Side-chain changes in a minibinder against bacterial phosphoglycerate kinase

The binder covered a surface of loops and helices on bacterial phosphoglycerate kinase, an enzyme of glycolysis. This surface combined a cluster of arginines, a small hydrophobic patch with an acidic edge, and glycine-rich loops bordered by lysines. All structures and outcomes here were computed rather than measured, so read every effect on binding as a prediction.

Target sequence: MELKLITEVDDLRGKYVIVRASFNVPLVEGRVRNDFRLKRALPTLKFLQDNGAKTIVISHIGREPEETLMPVYEELKNALPMKWGGKITDEAFVDIRNNLQEGEIVVCENLRQDEREEANDPVLAEIIANFGDLYVNDAFAEAHREHTSTLGVAKLLPAYAGITLSEEVEHLAKMMSPKSPSILLLGGAKFETKMPLVEKYLELYDHVFIGGALTHDILKARGLEIGKSLVSDVSLVEAPFLWSEKVLVPIDVVVEGKNGEETKPADSVLPEDIIYDLGYETIMMLKPYIEKAETILWNGPFGNYEKGFEEGTEAVAELVAGASGFSVIGGGDTVAAVNKLNLADKFGFMSIGGGSMLTLLEYGSTPALEVLRR

Starting minibinder, 65 residues: MSVTLRHAEKESDGNYYFELFDEDVDEYYYAIYSPYKGKVIAWYGPDDDDDEIKARAQQAYEELQ

Structure prediction before any mutation:
Amino acid sequence: MELKLITEVDDLRGKYVIVRASFNVPLVEGRVRNDFRLKRALPTLKFLQDNGAKTIVISHIGREPEETLMPVYEELKNALPMKWGGKITDEAFVDIRNNLQEGEIVVCENLRQDEREEANDPVLAEIIANFGDLYVNDAFAEAHREHTSTLGVAKLLPAYAGITLSEEVEHLAKMMSPKSPSILLLGGAKFETKMPLVEKYLELYDHVFIGGALTHDILKARGLEIGKSLVSDVSLVEAPFLWSEKVLVPIDVVVEGKNGEETKPADSVLPEDIIYDLGYETIMMLKPYIEKAETILWNGPFGNYEKGFEEGTEAVAELVAGASGFSVIGGGDTVAAVNKLNLADKFGFMSIGGGSMLTLLEYGSTPALEVLRR
Amino acid sequence: MSVTLRHAEKESDGNYYFELFDEDVDEYYYAIYSPYKGKVIAWYGPDDDDDEIKARAQQAYEELQ
Repeated sequence: MELKLITEVDDLRGKYVIVRASFNVPLVEGRVRNDFRLKRALPTLKFLQDNGAKTIVISHIGREPEETLMPVYEELKNALPMKWGGKITDEAFVDIRNNLQEGEIVVCENLRQDEREEANDPVLAEIIANFGDLYVNDAFAEAHREHTSTLGVAKLLPAYAGITLSEEVEHLAKMMSPKSPSILLLGGAKFETKMPLVEKYLELYDHVFIGGALTHDILKARGLEIGKSLVSDVSLVEAPFLWSEKVLVPIDVVVEGKNGEETKPADSVLPEDIIYDLGYETIMMLKPYIEKAETILWNGPFGNYEKGFEEGTEAVAELVAGASGFSVIGGGDTVAAVNKLNLADKFGFMSIGGGSMLTLLEYGSTPALEVLRR
Repeated sequence: MSVTLRHAEKESDGNYYFELFDEDVDEYYYAIYSPYKGKVIAWYGPDDDDDEIKARAQQAYEELQ
């Protein structure tokens, strides 16, 4: 997918640029608790500032209309000079916008204080668009949403991808045309949501490893006992991929049984057991596939993180980090494991897109991304 | 339930901060739970099933008691 990039625009000086940023971060007692996404917003804002743009930043935070972006603004102004604009729909904003100088940034109030944001309301889109000459979407995490700020405004202005959004789309696009040998490492909980991805990527990839709670559905469909382990609301017995030679599954598992935690072969699970993680033999089975791969796509954890079963996921992270192939990793727990182990520099790309990553991988595009296309 | 607890912290005002993971979309949600009001009073994350996130946060509080 080729996107129109803000970095390719010849003359930004004095132009009003509306930027959709990803500022949806937790606030605890009025302060930013986790700033990971905030740091990813800085390259686009710095670029625009350095090029003399008059930048208007729009975003959302939280779910309640009383949530405010003021604490996010207070955090960000320490990294780059910027002003607070208040509600973009307030009459007072007109003067703030008109008084912006070249290179200045104004951050607007939480758009979700206005219910028209989520509705993709054309009146709100016109109000916002009338303040700008150009539009930039740098919020990949929201790029699968059809909201005023991600789609409606973009249809009314010359629209471009920001630096962070373009990096996400570029790396994920490579995963949809992988260099062989290729492997998808897929974790998570529910086959209902993951089955289309499995079916598509068995056509594109040489191997698909199905781990996490998805393992339980596969083992059950193959006629194995899974004990009290969680299963999805689907039957895989007739699924074409169930016995595919391209599908890899755990050969051993960590269970909690009547005598506590133990590792056992996947065909030895007892009716009282609960499967919580991959076993060591599964890690050793994966090793040659991972080491030979030119392309590695990984989404989702392999163990029950809520119960503290992180070792399987961490072991796979070590294998991928040691491999020479190009790796793209996504999913909150998966990224957290890599960061905990200080392995981030060993991965080709770490996506923060969450559901937007999965949507792009499944469908190849979104309406918000199509508006940015060359 | 595919929403799982990853971190819990009691705040100085008596509210609870929860980090929740939705395995269907591979995303973190964050919730502030008020024991006084008996409900989630703020939450952050993608625009997925809010009722499931709220129910899991309520359950997390109950499990800590």

Each trial altered the current lead, meaning the best design so far, and was compared with it.

1. Leu5Met changed a residue in the binder's first strand that only grazed target Glu306. I'd call it neutral for predicted binding, and the starting design remained the current lead. Methionine made the same marginal contact, which probably left little to gain or lose.

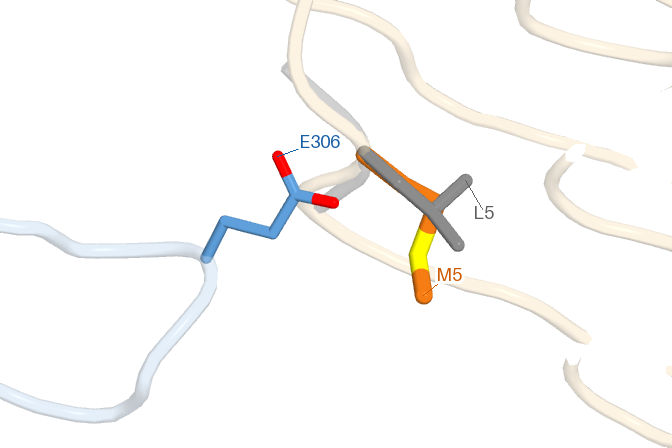
Leu5Met beside target Glu306, with the old side chain in gray, the new one in orange and the target in blue. Only one of the repeated predictions is pictured each time, with dashes for its possible hydrogen bonds; some don't hold up in repeat predictions, and the text doesn't count them.

2. Asp26Trp replaced a third-strand aspartate that formed a salt bridge with target Lys194 and lay against Gly331. The result was no real shift in modelled binding, and aspartate stayed. Tryptophan rested against target Asn299, Gly330, Gly331 and Leu358, while binder Ser2 lost contact with target Lys190. The added packing may have offset the lost charge pair.

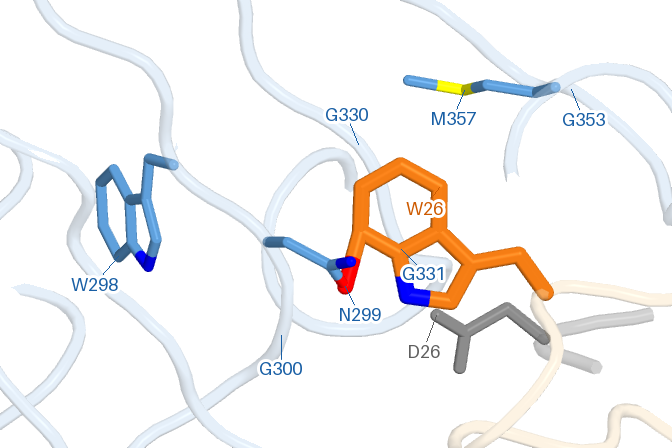
Asp26Trp among target residues including Asn299, Gly330 and Gly331.

3. Leu5Tyr returned to the leucine that brushed target Glu306. The prediction put it level with the current lead, and it was not kept. Tyrosine hardly reached Glu306 either, suggesting that extra bulk added little here. Elsewhere, binder Glu23 came near the like-charged target Asp333.

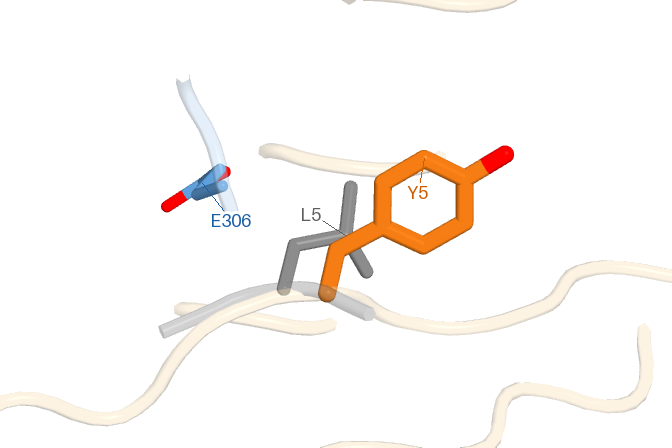
Leu5Tyr beside target Glu306.

4. Glu11Tyr+Tyr44His altered two strands. Binder Glu11 had touched target Val28 and Glu29, while Tyr44 had nestled against target Val25, Pro26, Leu27, Ile61, Gly62 and Glu67, hydrogen bonding to the last. In the models, this variant performed far worse than the current lead and was dropped. Tyr11 kept its neighbours, and His44 kept the hydrogen bond but lost the packing against Leu27 and Glu67. The smaller, more polar ring probably suited this largely hydrophobic site poorly, although neither change was tried alone.

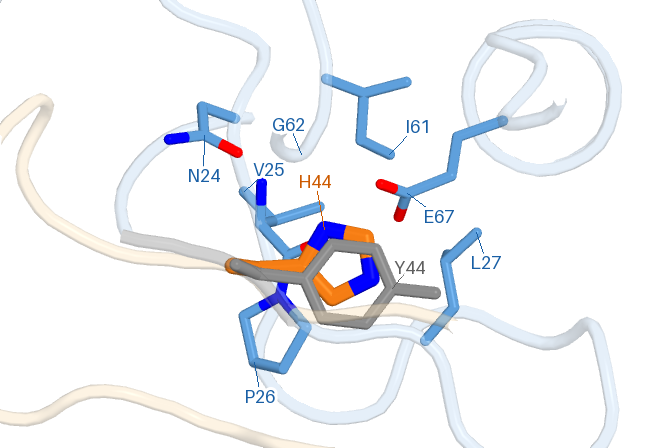
Tyr44His among target residues including Pro26, Leu27, Ile61 and Glu67.

5. Asp26Phe again replaced the aspartate paired with target Lys194. I'd rate its predicted effect on binding as neutral, so the current lead stood. Phenylalanine lay against target Gly187, Gly188, Lys194 and Asn299 through Pro301, with a backbone hydrogen bond to Gly332. The backbone of binder Asp24 gained a hydrogen bond to target Lys194, and binder Ser2 left target Lys190. New contacts again seemed only to compensate for the salt bridge.

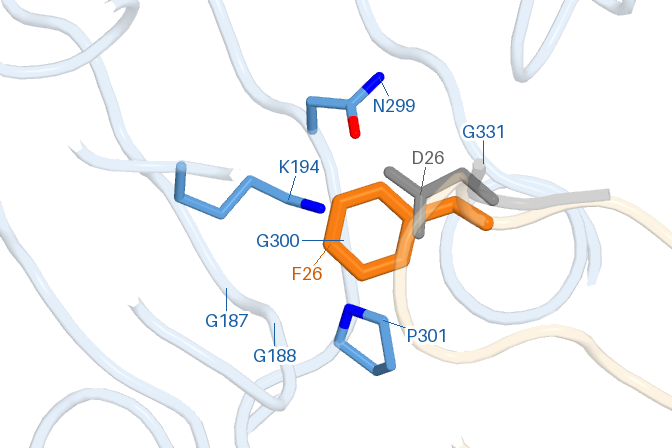
Asp26Phe among target residues including Gly188, Lys194 and Asn299.

6. Tyr17Leu changed a second-strand residue that spanned target Pro26, Val28 and Arg33. What followed was a decline in predicted binding, and tyrosine was retained. Leucine reached only Val28. A broad, flat ring can lie along both proline and arginine, so hydrophobicity alone was probably not enough.

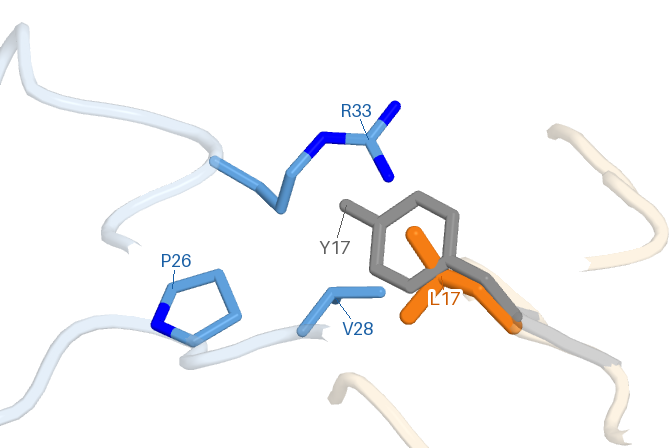
Tyr17Leu with target Pro26, Val28 and Arg33.

7. Glu11Thr replaced the first-strand glutamate that touched target Val28 and the like-charged Glu29. It came out ahead in the prediction and became the current lead. Threonine kept both contacts without the negative charge, which likely relieved repulsion, and its branched side chain generally suits strands. The gain came even though binder Glu27 lost its salt bridge with target Arg37.

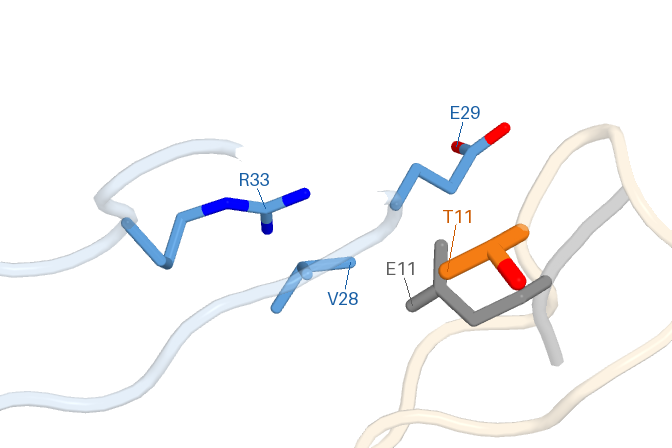
Glu11Thr with target Val28, Glu29 and Arg33.

8. Val25Leu enlarged a binder loop residue that now rested on target Leu358. The modelled variant performed on par with the current lead and was set aside. Leucine only skimmed target Gly354, Gly355 and Leu358, so the longer side chain apparently fitted no more snugly.

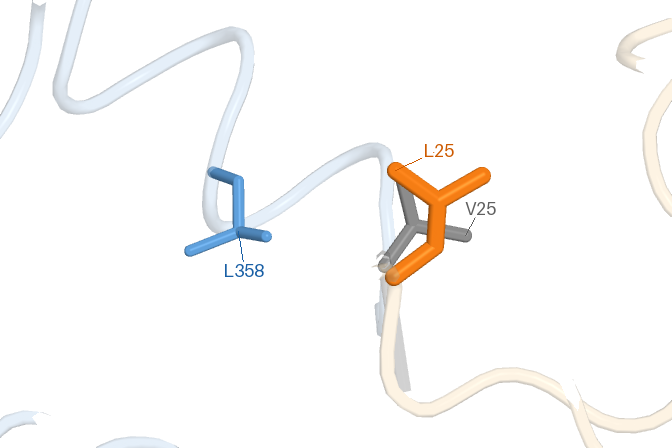
Val25Leu beside target Leu358.

9. Glu27Asp+Trp43Ile shrank two strand residues. Binder Glu27 had touched target Gly354 and hydrogen bonded to the backbone of Gly355, while Trp43 had leaned on target Arg63 and Glu64. I'd call the pair a winner for predicted binding, and both changes entered the current lead. Asp27 restored the salt bridge with target Arg37 and stayed against Gly354, giving up the hydrogen bond. Ile43 touched only Arg63. The recovered charge pair is a plausible cause, but the two contributions could not be separated.

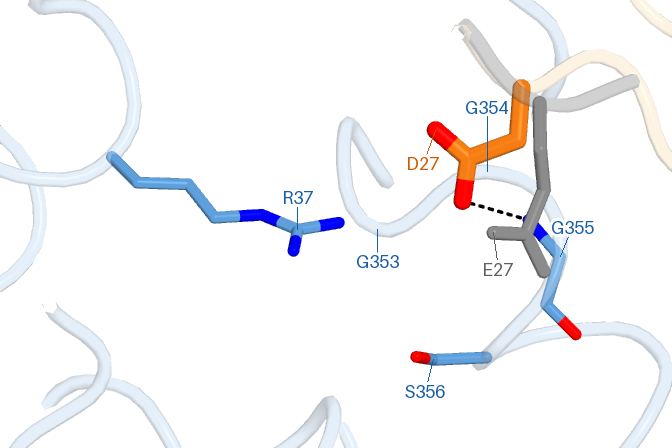
Glu27Asp with target Arg37 and Gly353 through Ser356.

10. Ile32Glu+Asp47Gly changed a strand isoleucine that grazed target Leu27 and Val28, and a loop aspartate that formed salt bridges with target Arg63, Arg112 and Arg145, near Glu142. Introducing them lowered computed binding, and neither was kept. Glu32 found no lasting partner, and Gly47 offered only a backbone hydrogen bond to Arg63. Contacts also shifted at binder Tyr17, Tyr44 and Pro46. Removing the acid from the arginine cluster was the likeliest cost, though Glu32 may have contributed.

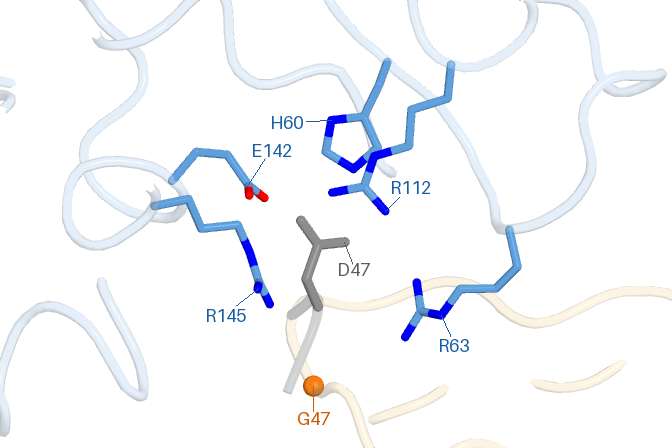
Asp47Gly among target residues including Arg63, Arg112 and Arg145.

11. Ser12Lys replaced a loop serine that hydrogen bonded to target Glu29 through both backbone and side chain. The variant was predicted to finish level with the current lead, so serine stayed. Lysine kept the backbone bond but formed no salt bridge, despite its complementary charge. A new backbone bond from binder Asp13 to Glu29 may have balanced the lost side-chain bond.

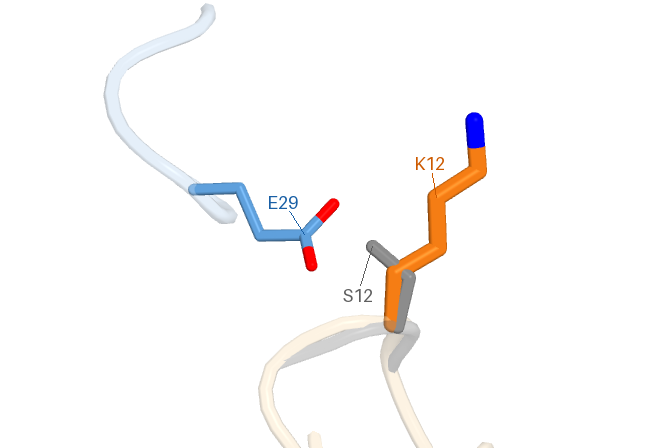
Ser12Lys beside target Glu29, with the old binder laid onto the new pose.

12. Tyr29Val changed a third-strand tyrosine in faint contact with target Arg63. Against the modelled target, this variant performed better and became the current lead. Valine itself had no persistent target contact. Binder Ser2 gained a hydrogen bond to target Lys190, and binder Leu5 and Tyr17 settled against target Glu306 and Pro26, respectively. However, binder Asp47 and Asp48 lost their salt bridges with target Arg145. The binder may have seated itself differently, but these mixed contacts do not clearly explain the gain.

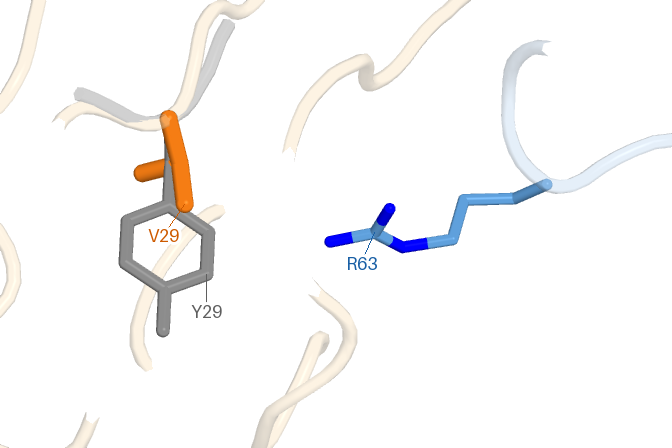
Tyr29Val beside target Arg63.

13. His7Phe altered a first-strand residue with no stable contact on the target. I'd call it neutral for expected binding, and it was not carried forward. Phenylalanine just brushed target Arg33, while binder Thr11 lost its packing against target Glu29. The position seemed too peripheral to matter much.

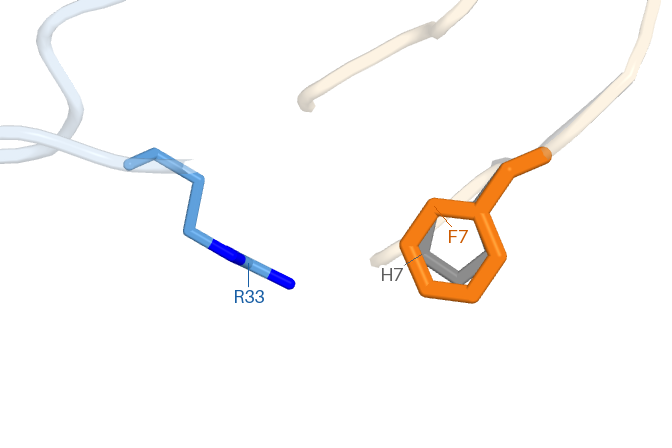
His7Phe beside target Arg33.

14. Thr4Ser removed a methyl group from a strand residue lying against target Glu306. It brought no appreciable shift in predicted binding, and threonine remained. Serine scarcely reached Glu306, suggesting that this packing had contributed little.

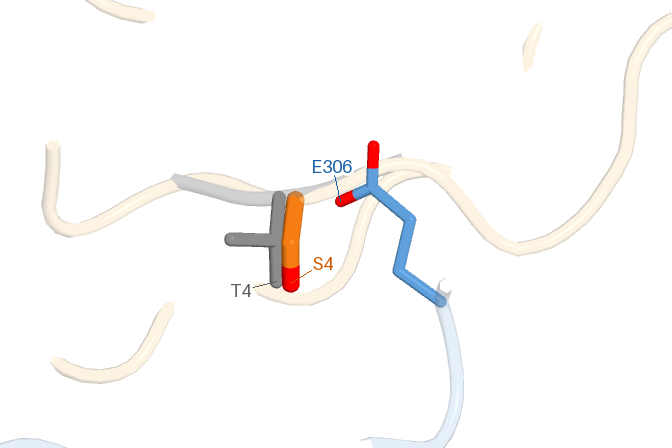
Thr4Ser beside target Glu306.

15. Ser12Asp put an acid in place of the serine hydrogen bonded to target Glu29. It came out level with the current lead in the models and was not adopted. Aspartate sat near the like charge of Glu29 but kept the backbone bond, and binder Asp13 again added another. With serine, lysine and aspartate faring alike, this loop probably relied mainly on its backbone.

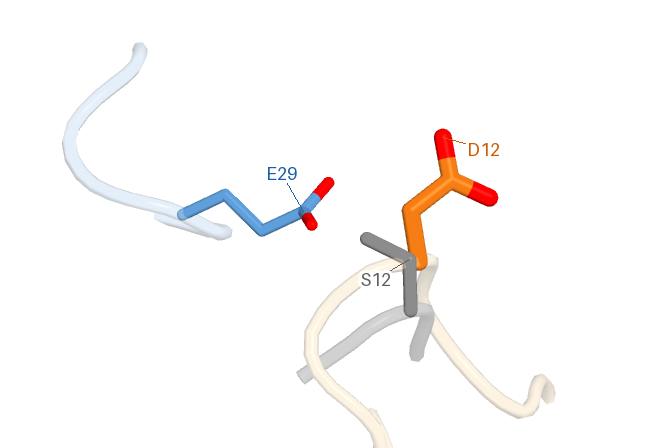
Ser12Asp beside target Glu29.

The best design overall was the one from trial 12, carrying Glu11Thr+Glu27Asp+Tyr29Val+Trp43Ile. Its predicted binding was far better than that of the start, and its interface was modelled with confidence.

Final sequence: MSVTLRHAEKTSDGNYYFELFDEDVDDYVYAIYSPYKGKVIAIYGPDDDDDEIKARAQQAYEELQ

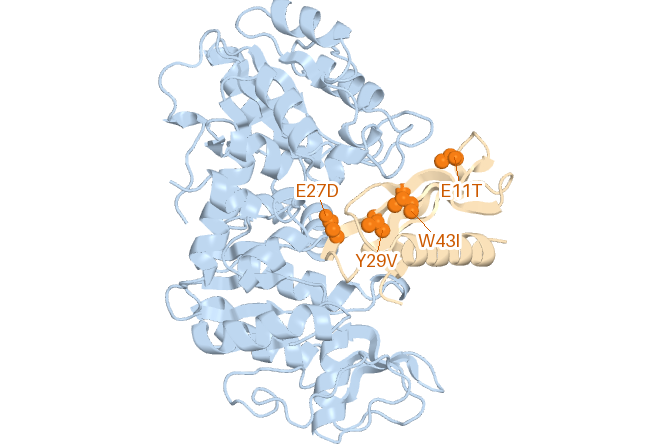
The whole final complex, with the target in pale blue, the binder in pale orange and the side chains that differ from the start as orange spheres.

The predictions favored tyrosines at binder positions 17 and 44, covering the target's hydrophobic loop from Val25 to Val28. They also favored aspartates facing arginines, with binder Asp27 at target Arg37 and binder Asp47 at target Arg63 and Arg112. The evidence for positions 27, 44 and 47, as for isoleucine at 43, came from paired changes and is less certain. Single changes supported an uncharged threonine at 11 and valine over tyrosine at 29. Salt bridges from binder Arg6, Glu9, Asp24, Asp50 and Arg56 also lined the final interface, but went untested.

Binder positions 4, 5, 7, 12, 25 and 26 tolerated the replacements tried without benefit, even when a large ring added contacts. The models argued against trading the ring at 17 for leucine or placing an acid at 11 beside target Glu29, and more tentatively against shrinking the ring at 44 or removing the negative charge at 47.